# Designing a minibinder against an Alkalihalobacillus YdbC family protein

This site on the YdbC family protein from Alkalihalobacillus poses a mixed chemical problem. A strand offers backbone groups for hydrogen bonding, while its side chains and those of nearby helices intersperse hydrophobic surface with charges, many of them acidic. A binder has to cover the nonpolar parts while compensating polar groups for the water they lose.

Target sequence: MLLKKIICTVRSGQEETFSIGQEQWKAIENCPGFIAQIGGWVKGRENVAMIAAAWDDLPSYKEFMENAHDPIYERTGQEGTIEKIEVRLDDSDGQGETILNEWLKSQNVSLEQEWSIGT

Starting binder, 85 residues: NINIELTADNEDVVDDLLEILQKAAKGEISPSAARFMIDQIEENASDLPSIKKRAEEKLKERGFPNLSFKEFVEILKELLKEFSQ

Predicted starting complex, target first:
Amino acid sequence: MLLKKIICTVRSGQEETFSIGQEQWKAIENCPGFIAQIGGWVKGRENVAMIAAAWDDLPSYKEFMENAHDPIYERTGQEGTIEKIEVRLDDSDGQGETILNEWLKSQNVSLEQEWSIGT
Amino acid sequence: NINIELTADNEDVVDDLLEILQKAAKGEISPSAARFMIDQIEENASDLPSIKKRAEEKLKERGFPNLSFKEFVEILKELLKEFSQ
Repeated sequence: MLLKKIICTVRSGQEETFSIGQEQWKAIENCPGFIAQIGGWVKGRENVAMIAAAWDDLPSYKEFMENAHDPIYERTGQEGTIEKIEVRLDDSDGQGETILNEWLKSQNVSLEQEWSIGT
Repeated sequence: NINIELTADNEDVVDDLLEILQKAAKGEISPSAARFMIDQIEENASDLPSIKKRAEEKLKERGFPNLSFKEFVEILKELLKEFSQ
């Protein structure tokens, strides 16, 4: 199982635009190999968003990134709201949704229900 | 475990990547360290379509009008293998 961990520093005053755009990622729900995606705002750092996603494997994730990601991203309008981004990919033998929740809880993230996909 | 955050306003990620390659060629960093930095910048840039488009515009300005960002990074990785011997 592949984990994708995203940390976004969102431009001050753009948080609502970012959040509305994040909801548009529901379009990935039926992508081959997609498992789940959840995220939210870091408590006490309200311009920092964290998103965690689970994919079956690296090939499924790469197919998504090559064929589907950029058109969806352009429709969200999120790019103009982002000041900084960090993306990490990790392998995991754990359970998909459980590991995503554990990581976000450890980062003190308040989950946004409208950002949840595949849950 | 080197965290390379990508600023969305970065005007010249092509120069950043070329500098990494140049440092590896001079022996200032190891080929494996250079590869890690290039991979991390590539991964961050994959989630920001405007960074990729801006990089391709810079490549066109440098005389490579048909070179995609992905192809550019692949070329850098191949060149880096030649330094590893």

All structures and outcomes here are computed predictions rather than measurements. Each variant is built on and compared with the template, meaning the best design so far. Substituted residues belong to the binder, and their contact partners belong to the target.

## S46K

Ser46, in binder helix 2, only grazes the target's Met65, His69 and Asp70. Swapping in S46K is predicted to leave a weaker binder, so the starting design remains the template. The variant has no reliable docked position, and serine's marginal contacts do not explain why.

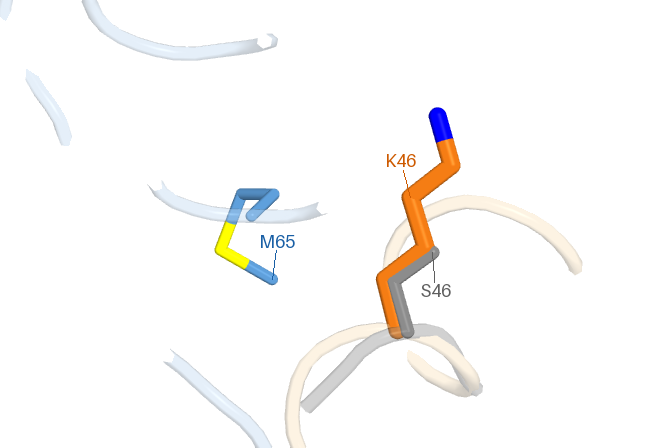
S46K beside Met65, with the old side chain gray, the new one orange and the target residue blue. In every panel, a dashed line is a polar contact in that particular model; only those that persist from model to model count as bonds in the text.

## L6H, A8N and K53H

Loop residues Leu6 and Ala8 form backbone-to-backbone hydrogen bonds with target Ile85 and Glu83, respectively, while Lys53 in helix 3 brushes Glu74. Against the template, this variant loses heavily on predicted affinity. Its placement is uncertain. Disturbed strand pairing is plausible, but no single substitution can be blamed.

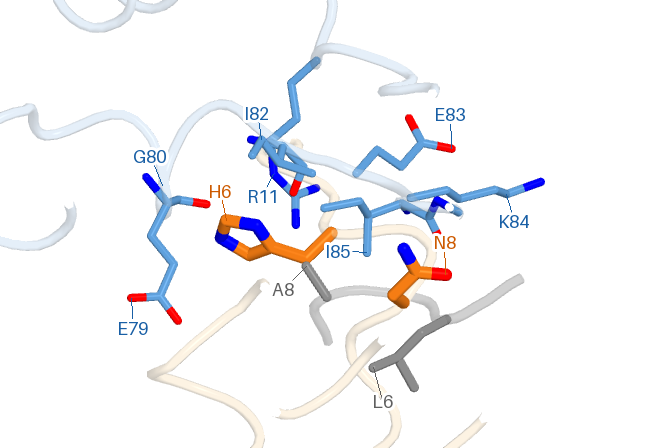
L6H and A8N overlaid on the template's pose, near target Arg11, Glu83 and Ile85.

## S50Y

Ser50, in helix 3, hydrogen-bonds to target Glu79 through both backbone and side chain. With S50Y, modelled binding drops sharply. No dependable complex emerges, perhaps because the ring needs more room than this position offers.

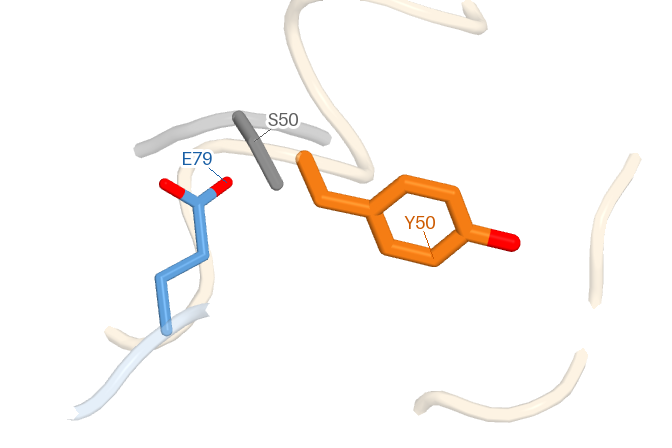
S50Y beside target Glu79.

## P49R

Pro49, at the start of helix 3, rests against target Asp70 and Tyr73. Introducing P49R is expected to give a far weaker binder. The variant docks unconvincingly despite the nearby acids, suggesting that proline's compact, rigid shape matters more than a complementary charge.

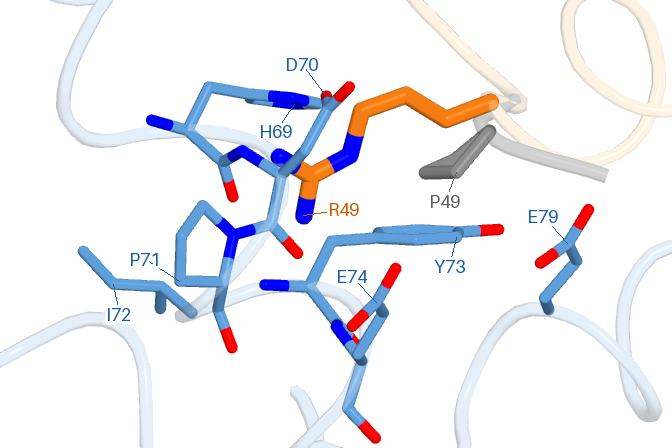
P49R overlaid on the template's pose, near target Asp70, Tyr73 and Glu79.

## E43K

Glu43, in helix 2, hydrogen-bonds to target Tyr61 and lies against Val87 and Leu89. The E43K variant falls far behind the template on computed affinity. Its contacts are unresolved, but a long, cationic side chain may suit this largely nonpolar patch poorly.

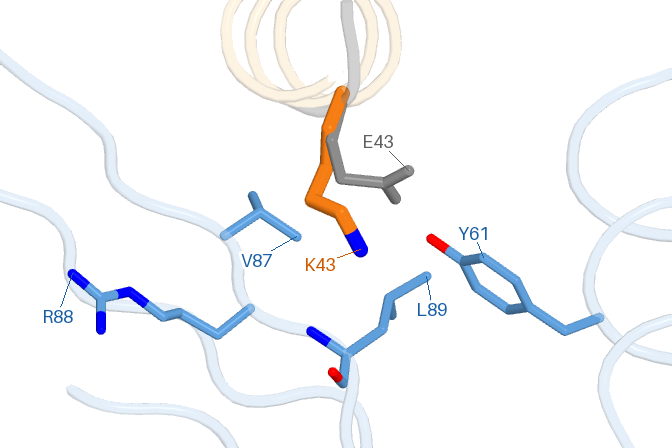
E43K overlaid on the template's pose, near target Tyr61, Val87, Arg88 and Leu89.

## N44R

Asn44, in helix 2, hydrogen-bonds to the backbone of target Val87. If you make N44R, predicted binding goes down steeply. No clear binding mode remains. Arginine is probably too long to replace a short amide against the strand.

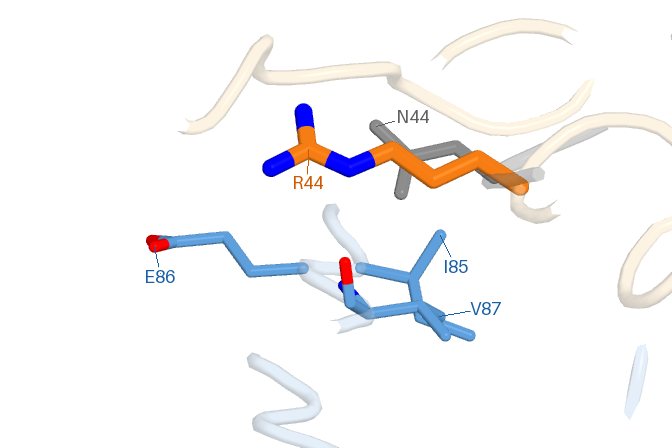
N44R beside target Ile85, Glu86 and Val87.

## S50K

S50K replaces the serine that hydrogen-bonds to target Glu79. The swap is predicted to leave a much weaker binder. Although lysine could in principle pair with glutamate, the variant cannot be placed reliably. As with tyrosine, size may be the obstacle.

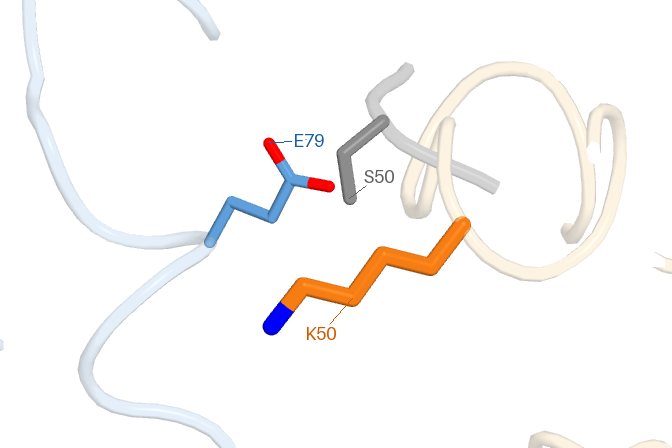
S50K beside target Glu79.

## A8Y, Q40P and K53Y

Ala8 pairs with the backbone of target Glu83, Gln40 in helix 2 hydrogen-bonds to that of Val87, and Lys53 skims Glu74. This variant loses to the template by a wide margin on modelled affinity. Its docking is doubtful. Proline removes the glutamine amide and could distort the helix, though either tyrosine may also contribute.

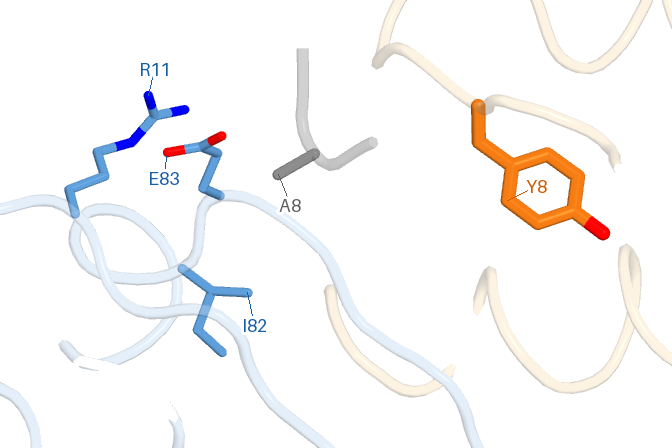
A8Y overlaid on the template's pose, near target Arg11, Ile82 and Glu83.

## E43F

E43F puts an aromatic ring where Glu43 meets target Tyr61, Val87 and Leu89. Computed binding falls sharply. There is no trustworthy complex to inspect, but hydrophobicity alone seems insufficient, and phenylalanine may be too bulky.

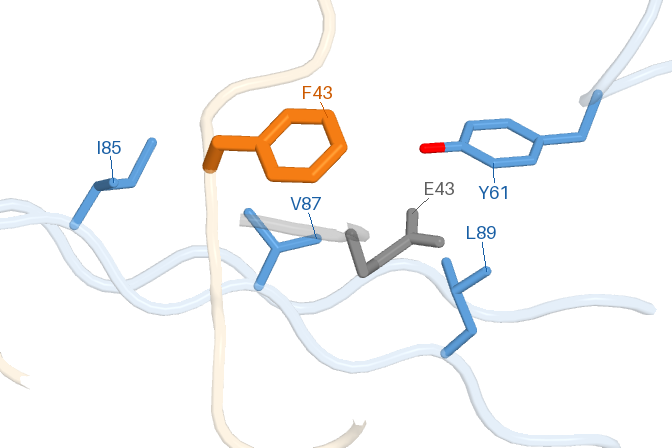
E43F overlaid on the template's pose, near target Tyr61, Ile85, Val87 and Leu89.

## L48I

Leu48, in the loop between helices 2 and 3, leans on target Ile85. Swapping in L48I is predicted to leave about as good a binder. Isoleucine keeps that contact and adds Glu79 and Ile82, so either aliphatic shape appears acceptable. The template keeps leucine.

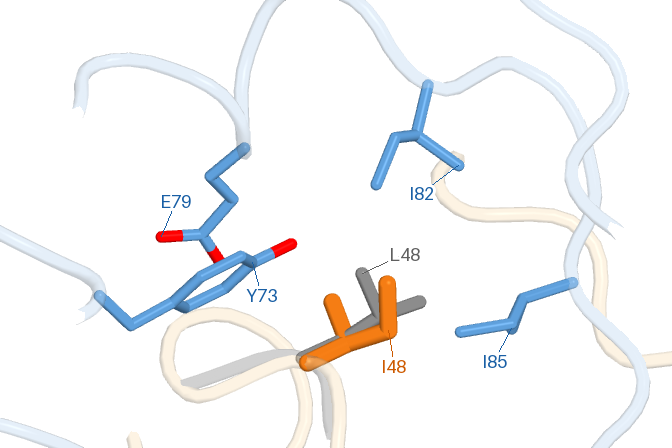
L48I among target Tyr73, Glu79, Ile82 and Ile85.

## N44L

N44L removes the amide that bonds to the backbone of target Val87. Against the template, the variant loses badly on predicted affinity. It finds no well-defined position on the target. Since leucine is near asparagine in size, the missing hydrogen bond is a likely cause.

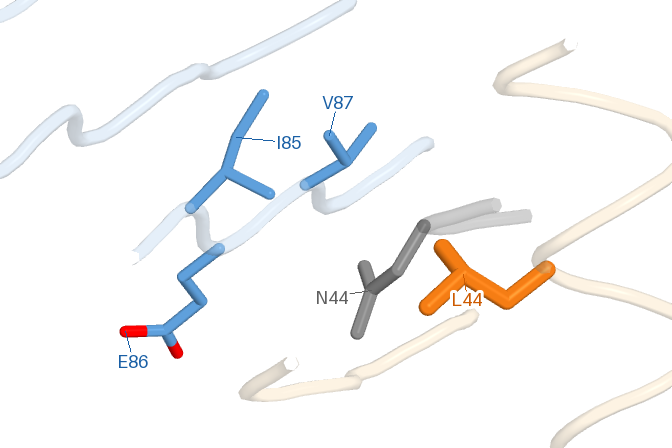
N44L beside target Ile85, Glu86 and Val87.

## N1S

Asn1, at the binder's N-terminus, has no persistent target contact. If you make N1S, predicted binding goes up greatly, and this variant becomes the template. Ser1 also lacks a stable partner, but binder Asp47 gains a hydrogen bond to target His69. Any effect seems indirect, and the local contacts do not explain it.

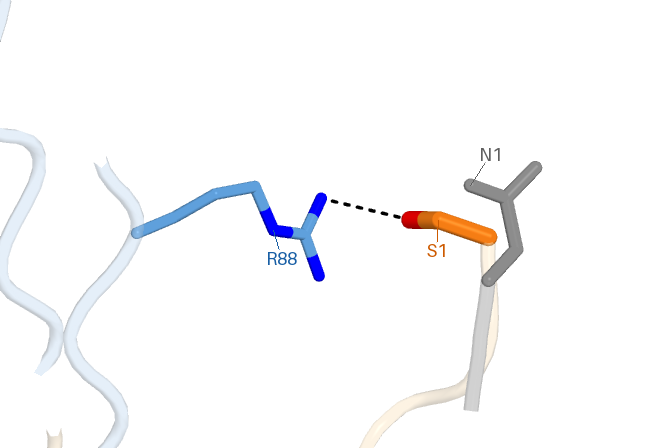
N1S shown with target Arg88.

## N3Q

In this template, loop residue Asn3 only brushes target Glu86. Lengthening it through N3Q is expected to give a far weaker binder. Gln3 holds no lasting contact. A shorter side chain may fit better, though so faint a contact hardly accounts for the loss.

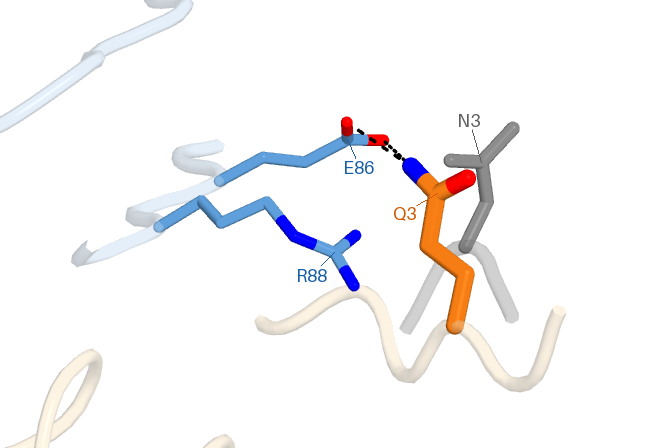
N3Q shown with target Glu86 and Arg88.

## S1Q

S1Q changes the terminal serine, which has no regular partner on the target. The variant trails the template by a long way on computed affinity. Gln1 is likewise unengaged, leaving the preference for serine unexplained.

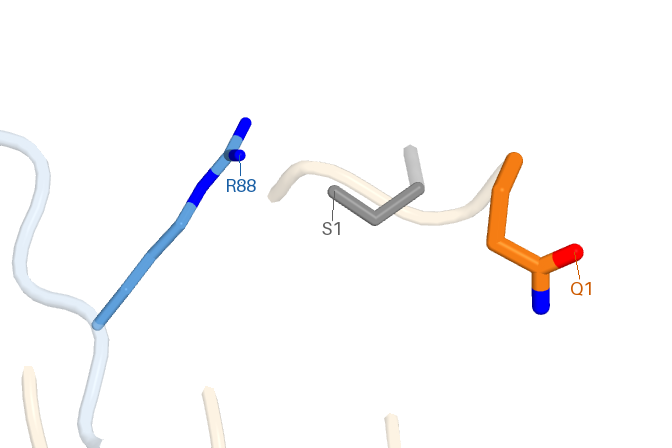
S1Q shown with target Arg88.

## T7D

Thr7, between the strand-pairing loop residues, sits against target Lys84. With T7D, modelled binding goes up, and the substitution joins N1S in the template.

Asp7 only grazes Glu83 and Lys84, but binder Ala8 now nestles against target Ile82 and Glu83, and binder Asp47 against Ile85. Hydrogen bonds disappear between binder Glu43 and target Tyr61, and between binder Asp47 and target His69 and Tyr73. Closer packing along the strand may outweigh those losses.

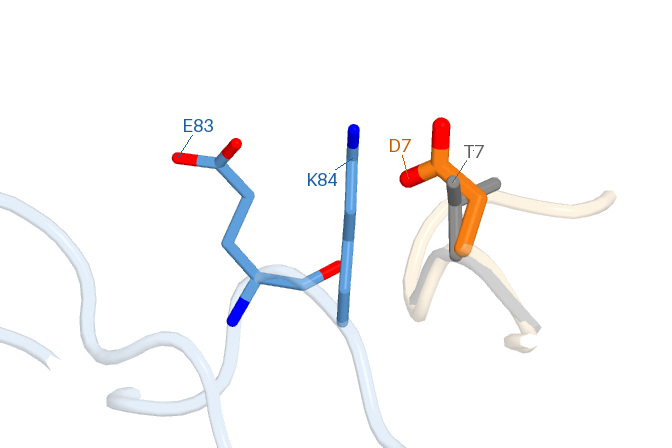
T7D beside target Glu83 and Lys84.

## E5T, E43H and S50P

Loop residue Glu5 lies near the like charge of target Glu86, Glu43 rests on Val87 and Leu89, and Ser50 hydrogen-bonds to Glu79. Together, the substitutions are predicted to make a stronger binder, and all three enter the template.

Thr5 lightly touches Ile85 and Glu86, His43 retains the contacts with Val87 and Leu89, and Pro50 trades hydrogen bonds for packing against Tyr73 and Glu79. Binder Ala8, Asp47 and Leu48 lose their respective contacts with Ile82, Ile85 and Glu79. Relief of charge repulsion could help, as could proline stiffening the helix's first turn, but the contributions cannot be separated.

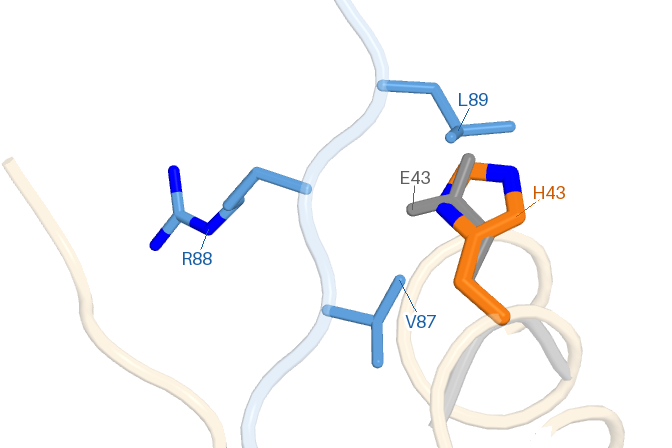
E43H beside target Val87, Arg88 and Leu89.

## N44L on the updated template

Asn44 now lies against target Ile85 and Glu86 while still bonding to the Val87 backbone. The N44L variant loses heavily on predicted affinity. Leucine touches Ile85 and Val87 but cannot supply that hydrogen bond. Binder Asn3 and Gln40 also lose their bonds to Arg88 and Val87, respectively, and binder Asp47 leaves Val87. This suggests that Asn44 helps align the surrounding interface.

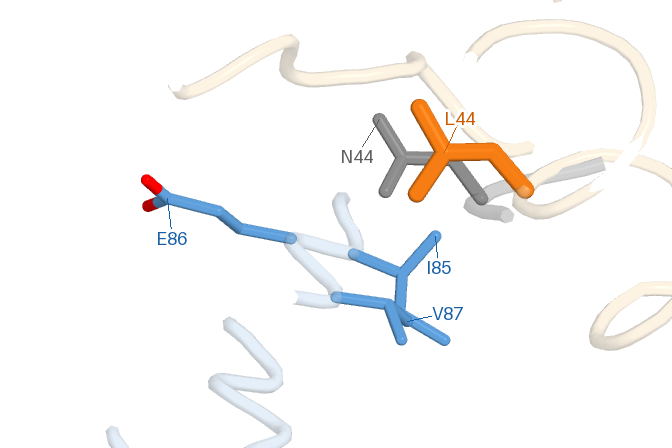
N44L beside target Ile85, Glu86 and Val87.

## D47S

Asp47, in helix 2, forms a salt bridge with target Lys4 and contacts Val87. If you make D47S, computed binding drops steeply. The bound arrangement becomes uncertain, plausibly because neutral serine cannot replace the charge pair.

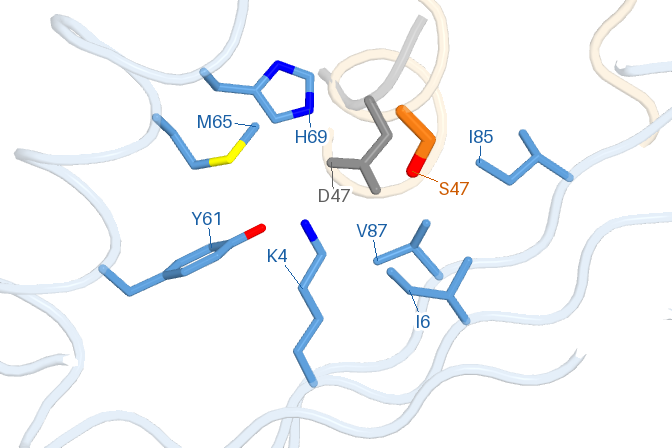
D47S overlaid on the template's pose, near target Lys4, His69 and Val87.

## N3S, D47S and K70E

Asn3 touches target Glu86 and hydrogen-bonds to Arg88. Asp47 pairs with target Lys4, and Lys70 in helix 4 forms a salt bridge with target Glu66. Swapping in all three is predicted to leave a weaker binder, so the template stands.

Ser3 hydrogen-bonds to Glu86 and Ser47 to Lys4, while Glu70 has no consistent partner. These bonds probably compensate only partly for the lost salt bridges. The setback is smaller than with D47S alone, though which companion substitution softens it is unclear.

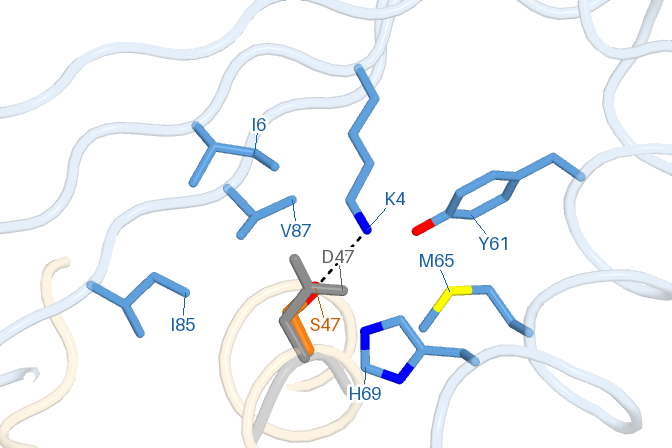
D47S in the triple variant, near target Lys4, His69 and Val87.

## The resulting design

The best design carries N1S, E5T, T7D, E43H and S50P. It is predicted to bind far better than the start, with a confidently modelled interface.

Final sequence: SINITLDADNEDVVDDLLEILQKAAKGEISPSAARFMIDQIEHNASDLPPIKKRAEEKLKERGFPNLSFKEFVEILKELLKEFSQ

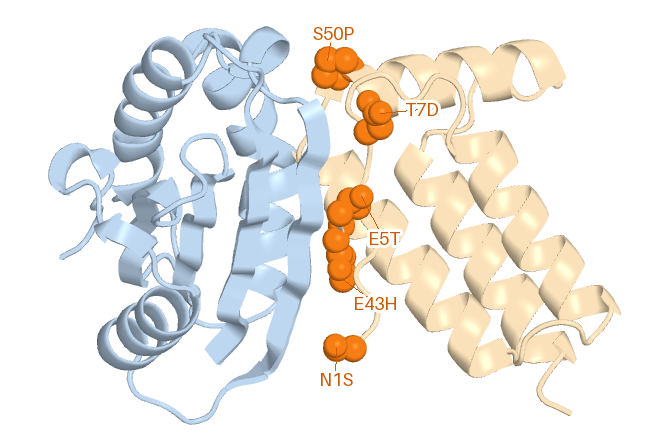
The final complex, with the target pale blue, the binder pale orange and the changed side chains as orange spheres.

## What this target wants from a binder

The predictions favor hydrogen bonding along the target strand: the binder's backbone at Leu6 and Ala8 pairs with Ile85 and Glu83, and its Gln40 and Asn44 amides meet the Val87 backbone. They also favor aspartate at binder position 47, facing target Lys4. Binder Asp9, Lys52 and Lys70 pair with target Arg11, Asp70 and Glu66, respectively, though none is tested alone.

For packing, the favored binder residues are leucine or isoleucine at 48, proline at 49, compact proline or serine at 50, and histidine or glutamate at 43. Near the N-terminus, the predictions prefer Ser1, Asn3 and Asp7, and possibly a neutral residue at 5.

They disfavor leucine or arginine at 44, serine at 47, lysine or phenylalanine at 43, lysine at 46, and large side chains at 49 and 50, even where a positive charge looks like a match for the target's acids.